A binder for this site on a bacterial KaiC-like domain-containing protein faces a mixed chemical problem: the surface combines the exposed backbone of a glycine-rich loop, nonpolar side chains, and helices bearing both positive and negative charges. The binder is a nanobody, numbered sequentially along its chain rather than by an antibody scheme.

Target: MDTLKLEEKWLQETLPGGIVYPSSTVISGPGGSGKPLVEYAFVASWLKAGGSVISIPLQYPTMEMGKTALKDLYRVDLNDYENHVSYIQFEPDMDKHEEIGKNTIKANLLKPEVWKSVVETANNMLEPSELGTLVFGSALNLLLFSPTYRQGMLNYITEVIKSDKSKSYMFSVSTSAFADEIKQWEEAEDNLMFTRMEDDMSLFFSVCRMKEVPFSTEEVKVPISEKQLDKIKEIAHATRSKIIPKLSRI

Starting nanobody: QVQLQESGGGLVQAGGSLRLSCAASGRTDSIIAIGWFRQAPGKEREFVATIEWGGSTTYYTDSVKGRFTISRDNAKNTVYLQMNSLKPDDTAVYYCAADLDELIIGVKPRWYDYWGQGTQVTVSS

Modelled complex:
């Protein structure tokens, strides 16, 4: 059984056996509970161990927030991993997809055939490794805002995280909207994790389910300072995609 | 494209109670949190309370803990601020605001994308 050892001490406390690969993971919680900041700790461990990643940043398409968080919190500069990172930017107005730069594809991810094609294309841009590829993204629930494509994408992503063993997956999902639909994703994956925040802006992380490794059921505090949170929040606010009105009309 | 409309302000004696309402309309499926802020004359706008849109998380500034309660009506797109044991220092224009950012719920005015017009609360001695 192949496992990735995690780099951060607070993760090692909860996940002393690491995480199995390939596997699928959902990090769930209320809106604004810092889910991507926990997600990035796993991405950092994956890259440091020689793996490759496909970023589907959905709400923060420039990755400026993600790049800042990876560097400031986990000492990963994505410029040092150029052959190990590719990006898929969500554009619901397109018919299919377009390669728009180095290791970057713009795509209509509301369509399962486009999703499948561009993930394969993005994977082919990457250095092969024993770990394989981790597909990661935040605010996956954005795919549910289109009334036309909601049910199709809900079911397609369920199948991907349940059945695709050629890659690993990690997605953050907000329970603020579509909570019943999000339960379907929470039940489909190998690994299920939660975040929440306290009144004092402390971020907490917990594990509900893991594939074939030991884990602690106790919450752990994620060691992020208020100053770090303020900096990352400022960038997130400035670079957040305002895509929901567009999606709702499709 | 979220519209917010406050109501429920007014004049009340110290020790009294008041309930503010914030009605949200438009793209409310975009809302992550609704917060209440207040601004006294000559002072900066300050955080009072916020509630995550799903209702699971609430935050309060220290000076209102135990006296104010923020809540959401599940059947309506309305958030309430129940203000009990009011003091003259609570006198201010109260604003509701919407934070649309999924990352972290903000407690500073600059993190909120949409704002209501404000409602005056005056607490007499």
């Amino acid at each position: 059984m192949d496992t990735l050892k995690l780099e951060e001490k607070w993760l090692q406390e909860t996940l002393p056996g690491g995480i199995v690969y390939p596997s699928s993971t959902v990090i769930s919680g209320p809106g604004g509970s810092g889910k991507p900041l926990v997600e990035y700790a796993f991405v950092a461990s994956w890259l440091k161990a020689g793996g490759s990643v496909i970023s589907i940043p959905l709400q923060y398409p420039t990755m400026e927030m993600g790049k800042t968080a990876l560097k400031d919190l986990y000492r990963v500069d994505l410029n040092d991993y150029e052959n190990h990172v590719s990006y898929i930017q969500f554009e619901p107005d397109m018919d299919k997809h377009e390669e728009i730069g180095k290791n970057t594809i713009k795509a209509n991810l509301l369509k399962p055939e486009v999703w499948k094609s561009v993930v394969e294309t993005a994977n082919n841009m990457l250095e092969p490794s024993e770990l394989g590829t981790l597909v990661f993204g935040s605010a996956l629930n954005l795919l549910l805002f289109s009334p036309t494509y909601r049910q199709g994408m809900l079911n397609y992503i369920t199948e991907v995280i349940k059945s695709d063993k050629s890659k690993s997956y990690m997605f953050s999902v907000s329970t603020s909207a579509f909570a019943d639909e999000i339960k379907q994703w929470e039940e489909a994956e190998d690994n299920l994790m939660f975040t929440r925040m306290e009144d004092d802006m402390s971020l907490f992380f917990s594990v509900c389910r893991m594939k074939e490794v030991p884990f602690s059921t106790e919450e752990v505090k994620v060691p992020i300072s208020e100053k770090q949170l303020d900096k990352i929040k400022e960038i997130a606010h400035a670079t957040r995609s305002k895509i929901i009105p567009k999606l709702s009309r499709i | 494209q979220v519209q917010l409309q406050e109501s429920g302000g007014g004049l009340v004696q110290a020790g009294g109670s008041l309930r503010l309402s914030c009605a949200a309309s438009g793209r409310t499926d975009s809302i992550i949190a609704i917060g209440w802020f207040r601004q006294a004359p000559g002072k900066e706008r300050e955080f009072v309370a916020t509630i995550e849109w799903g209702g699971s998380t609430t935050y309060y500034t220290d000076s209102v803990k135990g006296r104010f309660t923020i809540s959401r009506d599940n059947a309506k797109n309305t958030v309430y601020l129940q203000m009990n044991s009011l003091k003259p220092d609570d006198t201010a224009v109260y604003y509701c605001a919407a934070d649309l950012d999924e990352l972290i719920i903000g407690v500073k005015p600059r993190w909120y994308d949409y704002w209501g017009q404000g409602t005056q609360v005056t607490v007499s001695s």

All structures and outcomes described here are computed predictions of the interface, not measurements. Each step mutates the nanobody and is compared with the reference, the best design up to that point.

Step 1, I104->G/R110->S in CDR3, underperforms in silico by a wide margin. In the reference, I104 rests against target M197 and L229 and its backbone hydrogen-bonds to target K233, while R110 only grazes the target. The mutant cannot be placed reliably. Losing a nonpolar anchor and loosening the loop is a plausible cause, although the mutations are not separated.

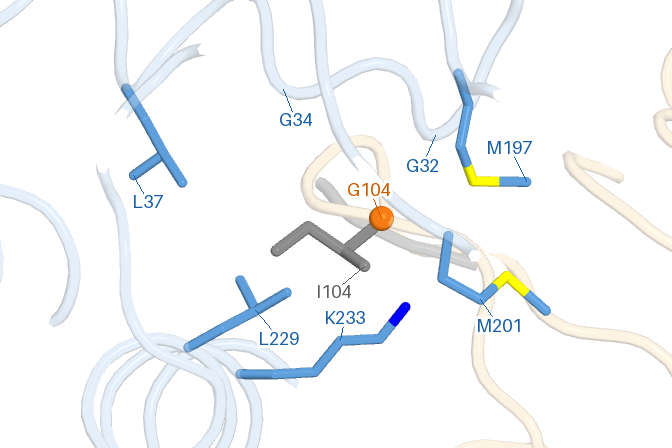
I104->G near target M197, L229 and K233, with the old side chain gray, the new one orange and target residues blue. Here and below, any dashes link polar atoms that lie close in one sampled model; only those that persist from model to model count as bonds in the text.

Step 2, Y59->H/L103->E, is inferior by the score. L103 of CDR3 sits in a pocket formed by target P36, L37, M65, I232 and A236. Glutamate finds hydrogen bonds to target S138 and A139 but leaves L37, I232 and A236, and burying its charge is probably costly. In CDR2, histidine shifts from the tyrosine's partners, target M197 to D199, toward D199 and M201.

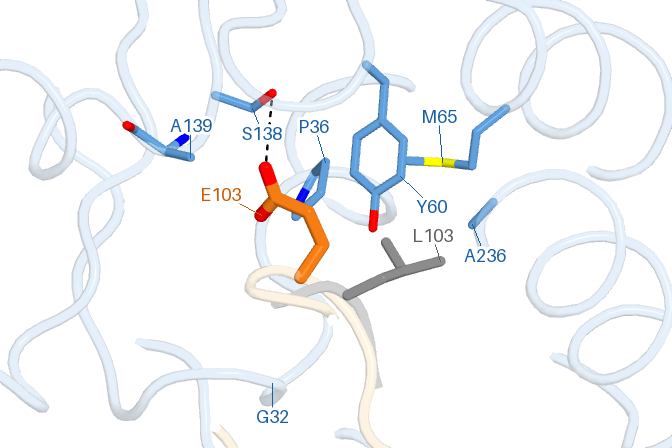
L103->E with target P36, M65, S138 and A139.

In step 3, Y59->Q/L103->N, predicted binding is sharply reduced. Asparagine keeps a backbone bond to target G34 but gives up the same nonpolar pocket walls as glutamate, and glutamine loses target M197 and E198. Either change could contribute.

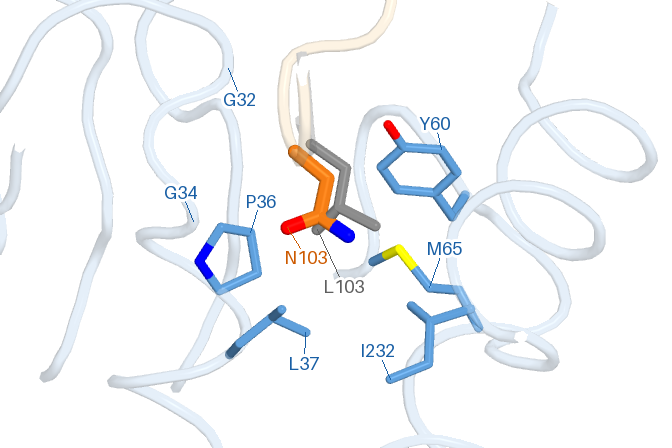
L103->N with target P36, L37, M65 and I232.

Step 4, L100->P/E102->D in CDR3, outperforms the starting design in silico and becomes the reference. Proline lies against target R240, which leucine hardly reached. The shorter aspartate keeps the backbone pairing with target G32 and adds a side-chain hydrogen bond to that residue's backbone, where glutamate bonded to target S174. A stiffer loop and a closer polar fit may both help, but neither can be credited alone.

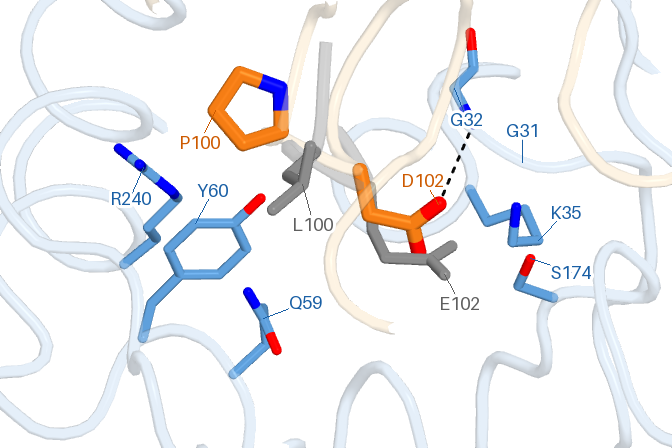
L100->P/E102->D with target G32, S174 and R240.

Step 5, L103->F, is predicted to destabilize the complex. Phenylalanine retains the leucine's nonpolar partners and also reaches target K233, but the backbone hydrogen bond to target Y60 disappears. The pocket seems to select for shape as well as hydrophobicity.

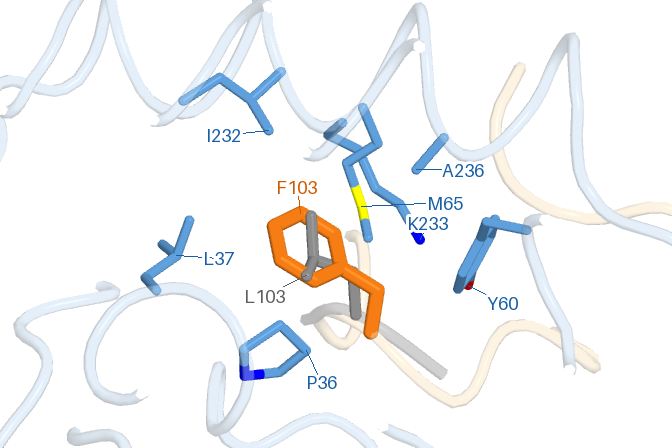
L103->F with target L37, Y60, I232 and K233.

Step 6, D101->G/I105->W in CDR3, is far inferior by the score. Glycine forfeits the aspartate's salt bridge to target K233 and hydrogen bond to target Y60, and a new bridge from binder D102 to K233 does not rescue the design. Tryptophan keeps the backbone pairing with target G32 but exchanges contact with G31 for M201. The lost carboxylate and the added bulk are both suspects.

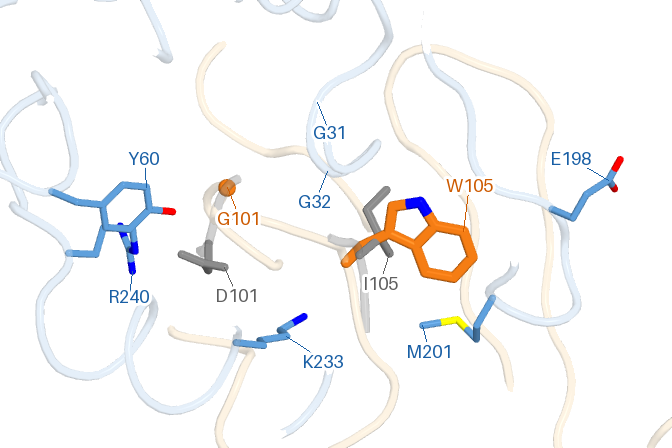
D101->G/I105->W with target G32, Y60, M201 and K233.

With L103->N alone, step 7 greatly reduces predicted binding. No dependable binding arrangement emerges once a small polar amide replaces the leucine in the target's nonpolar pocket. This mutation could therefore be enough to explain step 3.

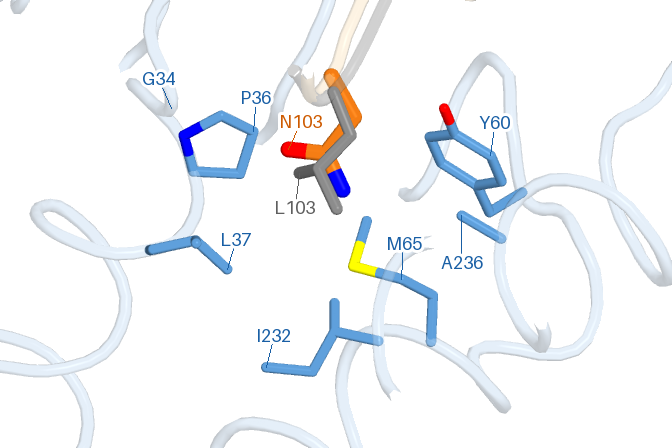
L103->N with target P36, L37, M65, I232 and A236.

Step 8, S30->Y in CDR1, underperforms in silico. Serine only brushes target P245, whereas tyrosine covers both I244 and P245. However, binder D29 loses target I244, and binder D101 loses target A236 and H237, suggesting that the added bulk disturbs how the nanobody sits.

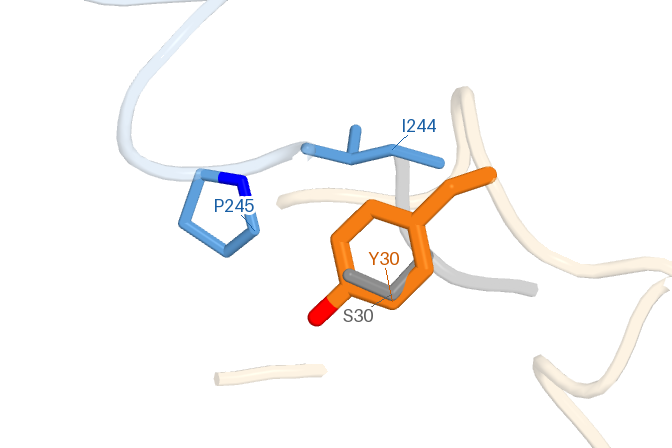
S30->Y beside target I244 and P245.

Step 9, D29->F/I105->Y, is predicted to destabilize the complex strongly. In CDR1, phenylalanine meets target F145 but gives up the aspartate's contact with target I244 and hydrogen bond to S248. Tyrosine, like tryptophan earlier, loses target G31, as does binder E52. An aromatic ring at 105 may fit poorly against the glycine-rich loop, though its effect is not isolated.

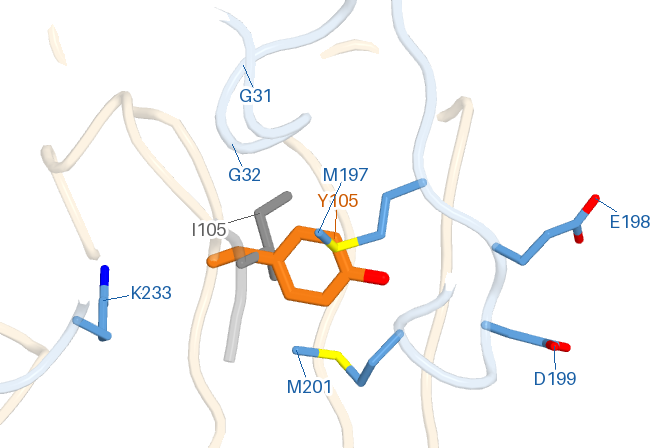
I105->Y with target G31, G32 and M197.

For step 10, G54->D/P100->L, predicted binding is reduced. Restoring leucine removes the proline's close contact with target R240, while the new aspartate in CDR2, like the glycine before it, scarcely reaches the target. The result is consistent with a useful proline, but the aspartate may carry its own penalty.

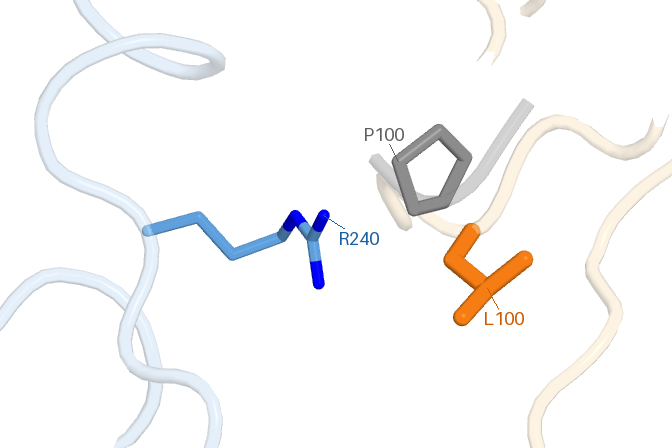
P100->L near target R240.

Step 11, S30->L/D113->Q, underperforms heavily in silico. D113 of CDR3 forms a salt bridge with target R240 and a hydrogen bond to H237, whereas neutral glutamine holds no lasting contact. Leucine gains target P245, but binder D29 again loses target I244. The missing charge is a likely cause, with bulk at 30 possibly adding to it.

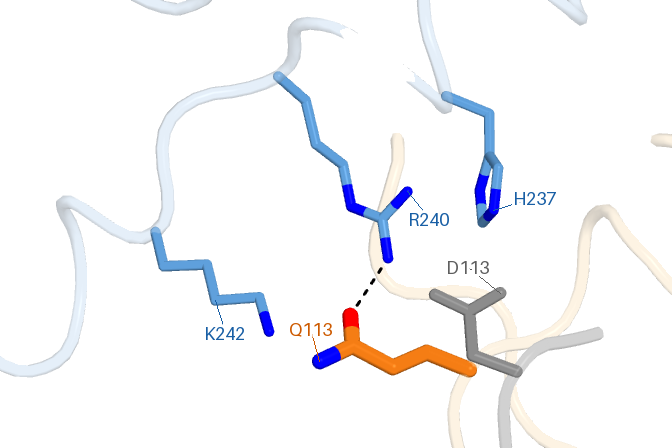
D113->Q near target H237 and R240.

Step 12, D99->W in CDR3, is markedly inferior by the score. Tryptophan lies against target K233 but cannot replace the aspartate's salt bridge, and the bridge from binder D101 to the same lysine also vanishes. That lysine appears to need charge compensation more than nonpolar cover.

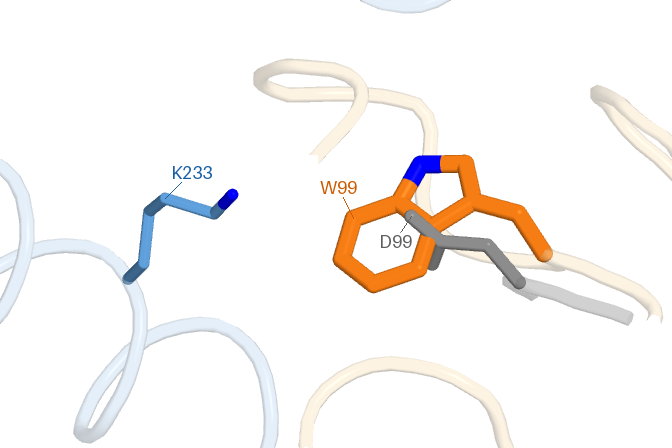
D99->W beside target K233.

Step 13, V107->R in CDR3, is predicted to stabilize the complex and becomes the reference. Valine makes only marginal contact with target M201. Arginine lies along that methionine and hydrogen-bonds to the backbone of target E198 and D199. Binder framework residues Y60 and K65 also gain contacts with D199, while binder Y59 loses some of its own. A long, positive hydrogen-bond donor seems well suited to this acidic turn.

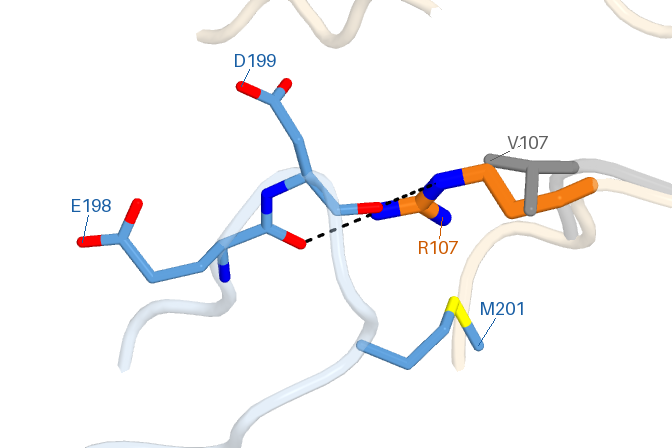
V107->R with target E198, D199 and M201.

After step 14, D29->N/T57->N, predicted binding is essentially unchanged, and the reference stays. N29 preserves the contact with target I244 and the hydrogen bond to S248, and N57 in CDR2 touches target P30 as threonine does. The charge at 29 thus looks dispensable.

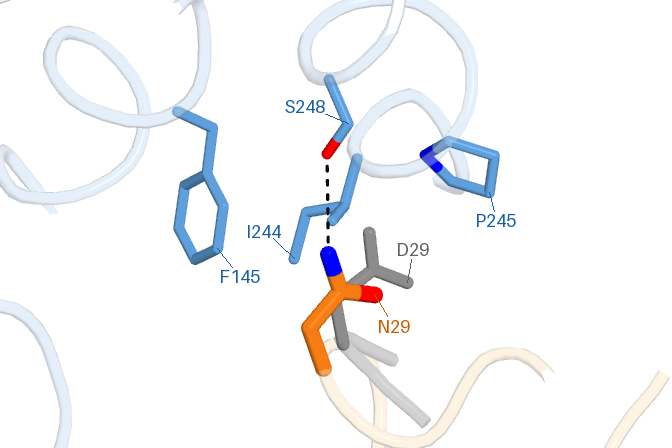
D29->N with target I244, P245 and S248.

Step 15, I105->M, underperforms in silico. Methionine keeps the backbone pairing with target G32 but loses G31, as both aromatic replacements do. Hydrogen bonds from binder L103 to target Y60 and binder R107 to target E198 also go. Compact, branched isoleucine may hold this stretch of CDR3 in shape better than longer side chains.

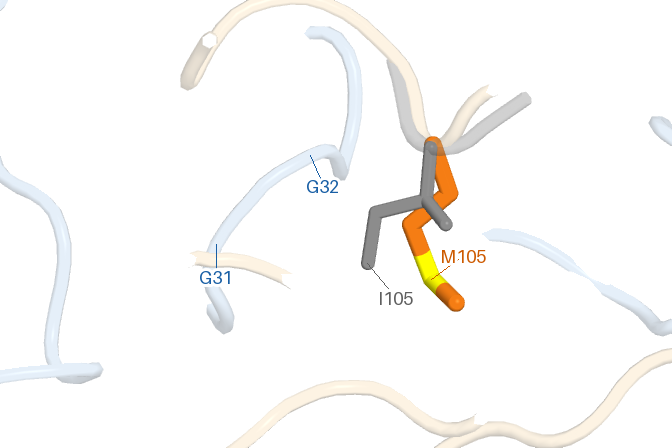
I105->M against target G31 and G32.

Step 16, W111->I in CDR3, is inferior by the score. Tryptophan spans K233, E234 and H237 on a target helix, while isoleucine no longer reaches E234, and several CDR1 contacts rearrange. The broad ring probably covers this surface more fully.

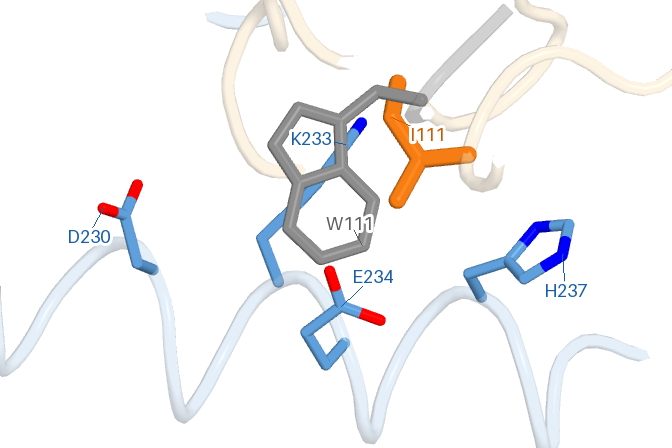
W111->I with target K233, E234 and H237.

Step 17, G106->A in CDR3, is about level by the score and is not kept. Alanine, like glycine, stays at the fringe of the interface near target K233, and its methyl group only skims target M201. It appears tolerated without adding useful contact.

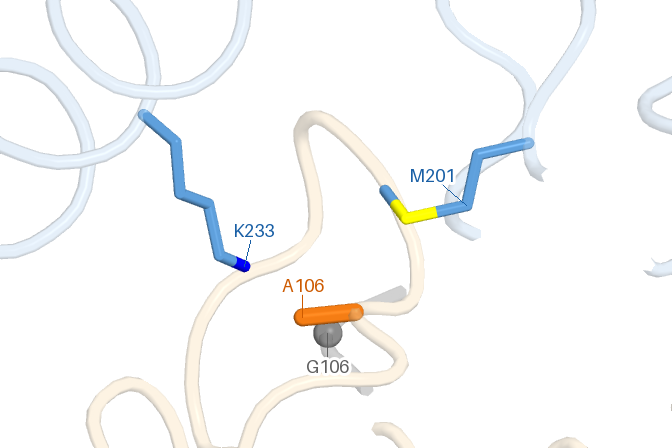
G106->A near target M201 and K233.

The best design overall is that of step 13. It carries L100->P/E102->D/V107->R, far outperforms the starting nanobody in silico, and has a confidently predicted interface.

Final nanobody: QVQLQESGGGLVQAGGSLRLSCAASGRTDSIIAIGWFRQAPGKEREFVATIEWGGSTTYYTDSVKGRFTISRDNAKNTVYLQMNSLKPDDTAVYYCAADPDDLIIGRKPRWYDYWGQGTQVTVSS

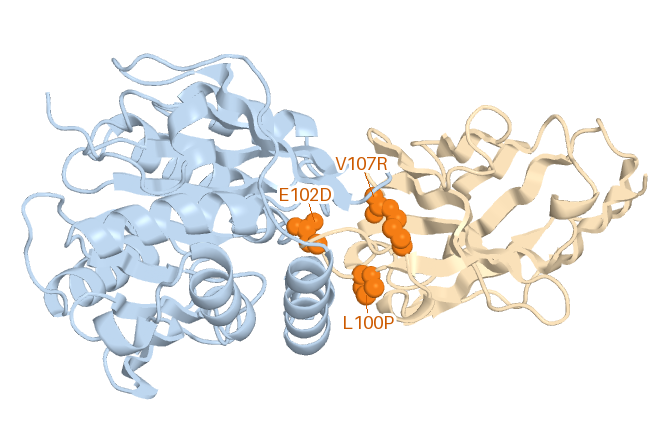
The final complex, with the target pale blue, the nanobody pale orange and side chains that differ from the start as orange spheres.

The predictions favor an interface carried by CDR3. At its center, binder L103 fills the nonpolar pocket, I104 rests on target M197 and L229, and I105 lies against the glycine-rich loop, with backbone hydrogen bonds securing all three. Around this core, they favor carboxylates at binder 99, 101 and 113 facing target K233 and R240, arginine at 107 for the acidic turn, and a broad aromatic at 111. Proline at 100 and aspartate at 102 are favored as a pair. At the edge, binder 29 accepts aspartate or asparagine, and 30 appears best kept small. The changes to avoid, on these predictions, are polar or aromatic residues at 103, glycine at 104, longer side chains at 105, and loss of the acids that face the target's basic residues.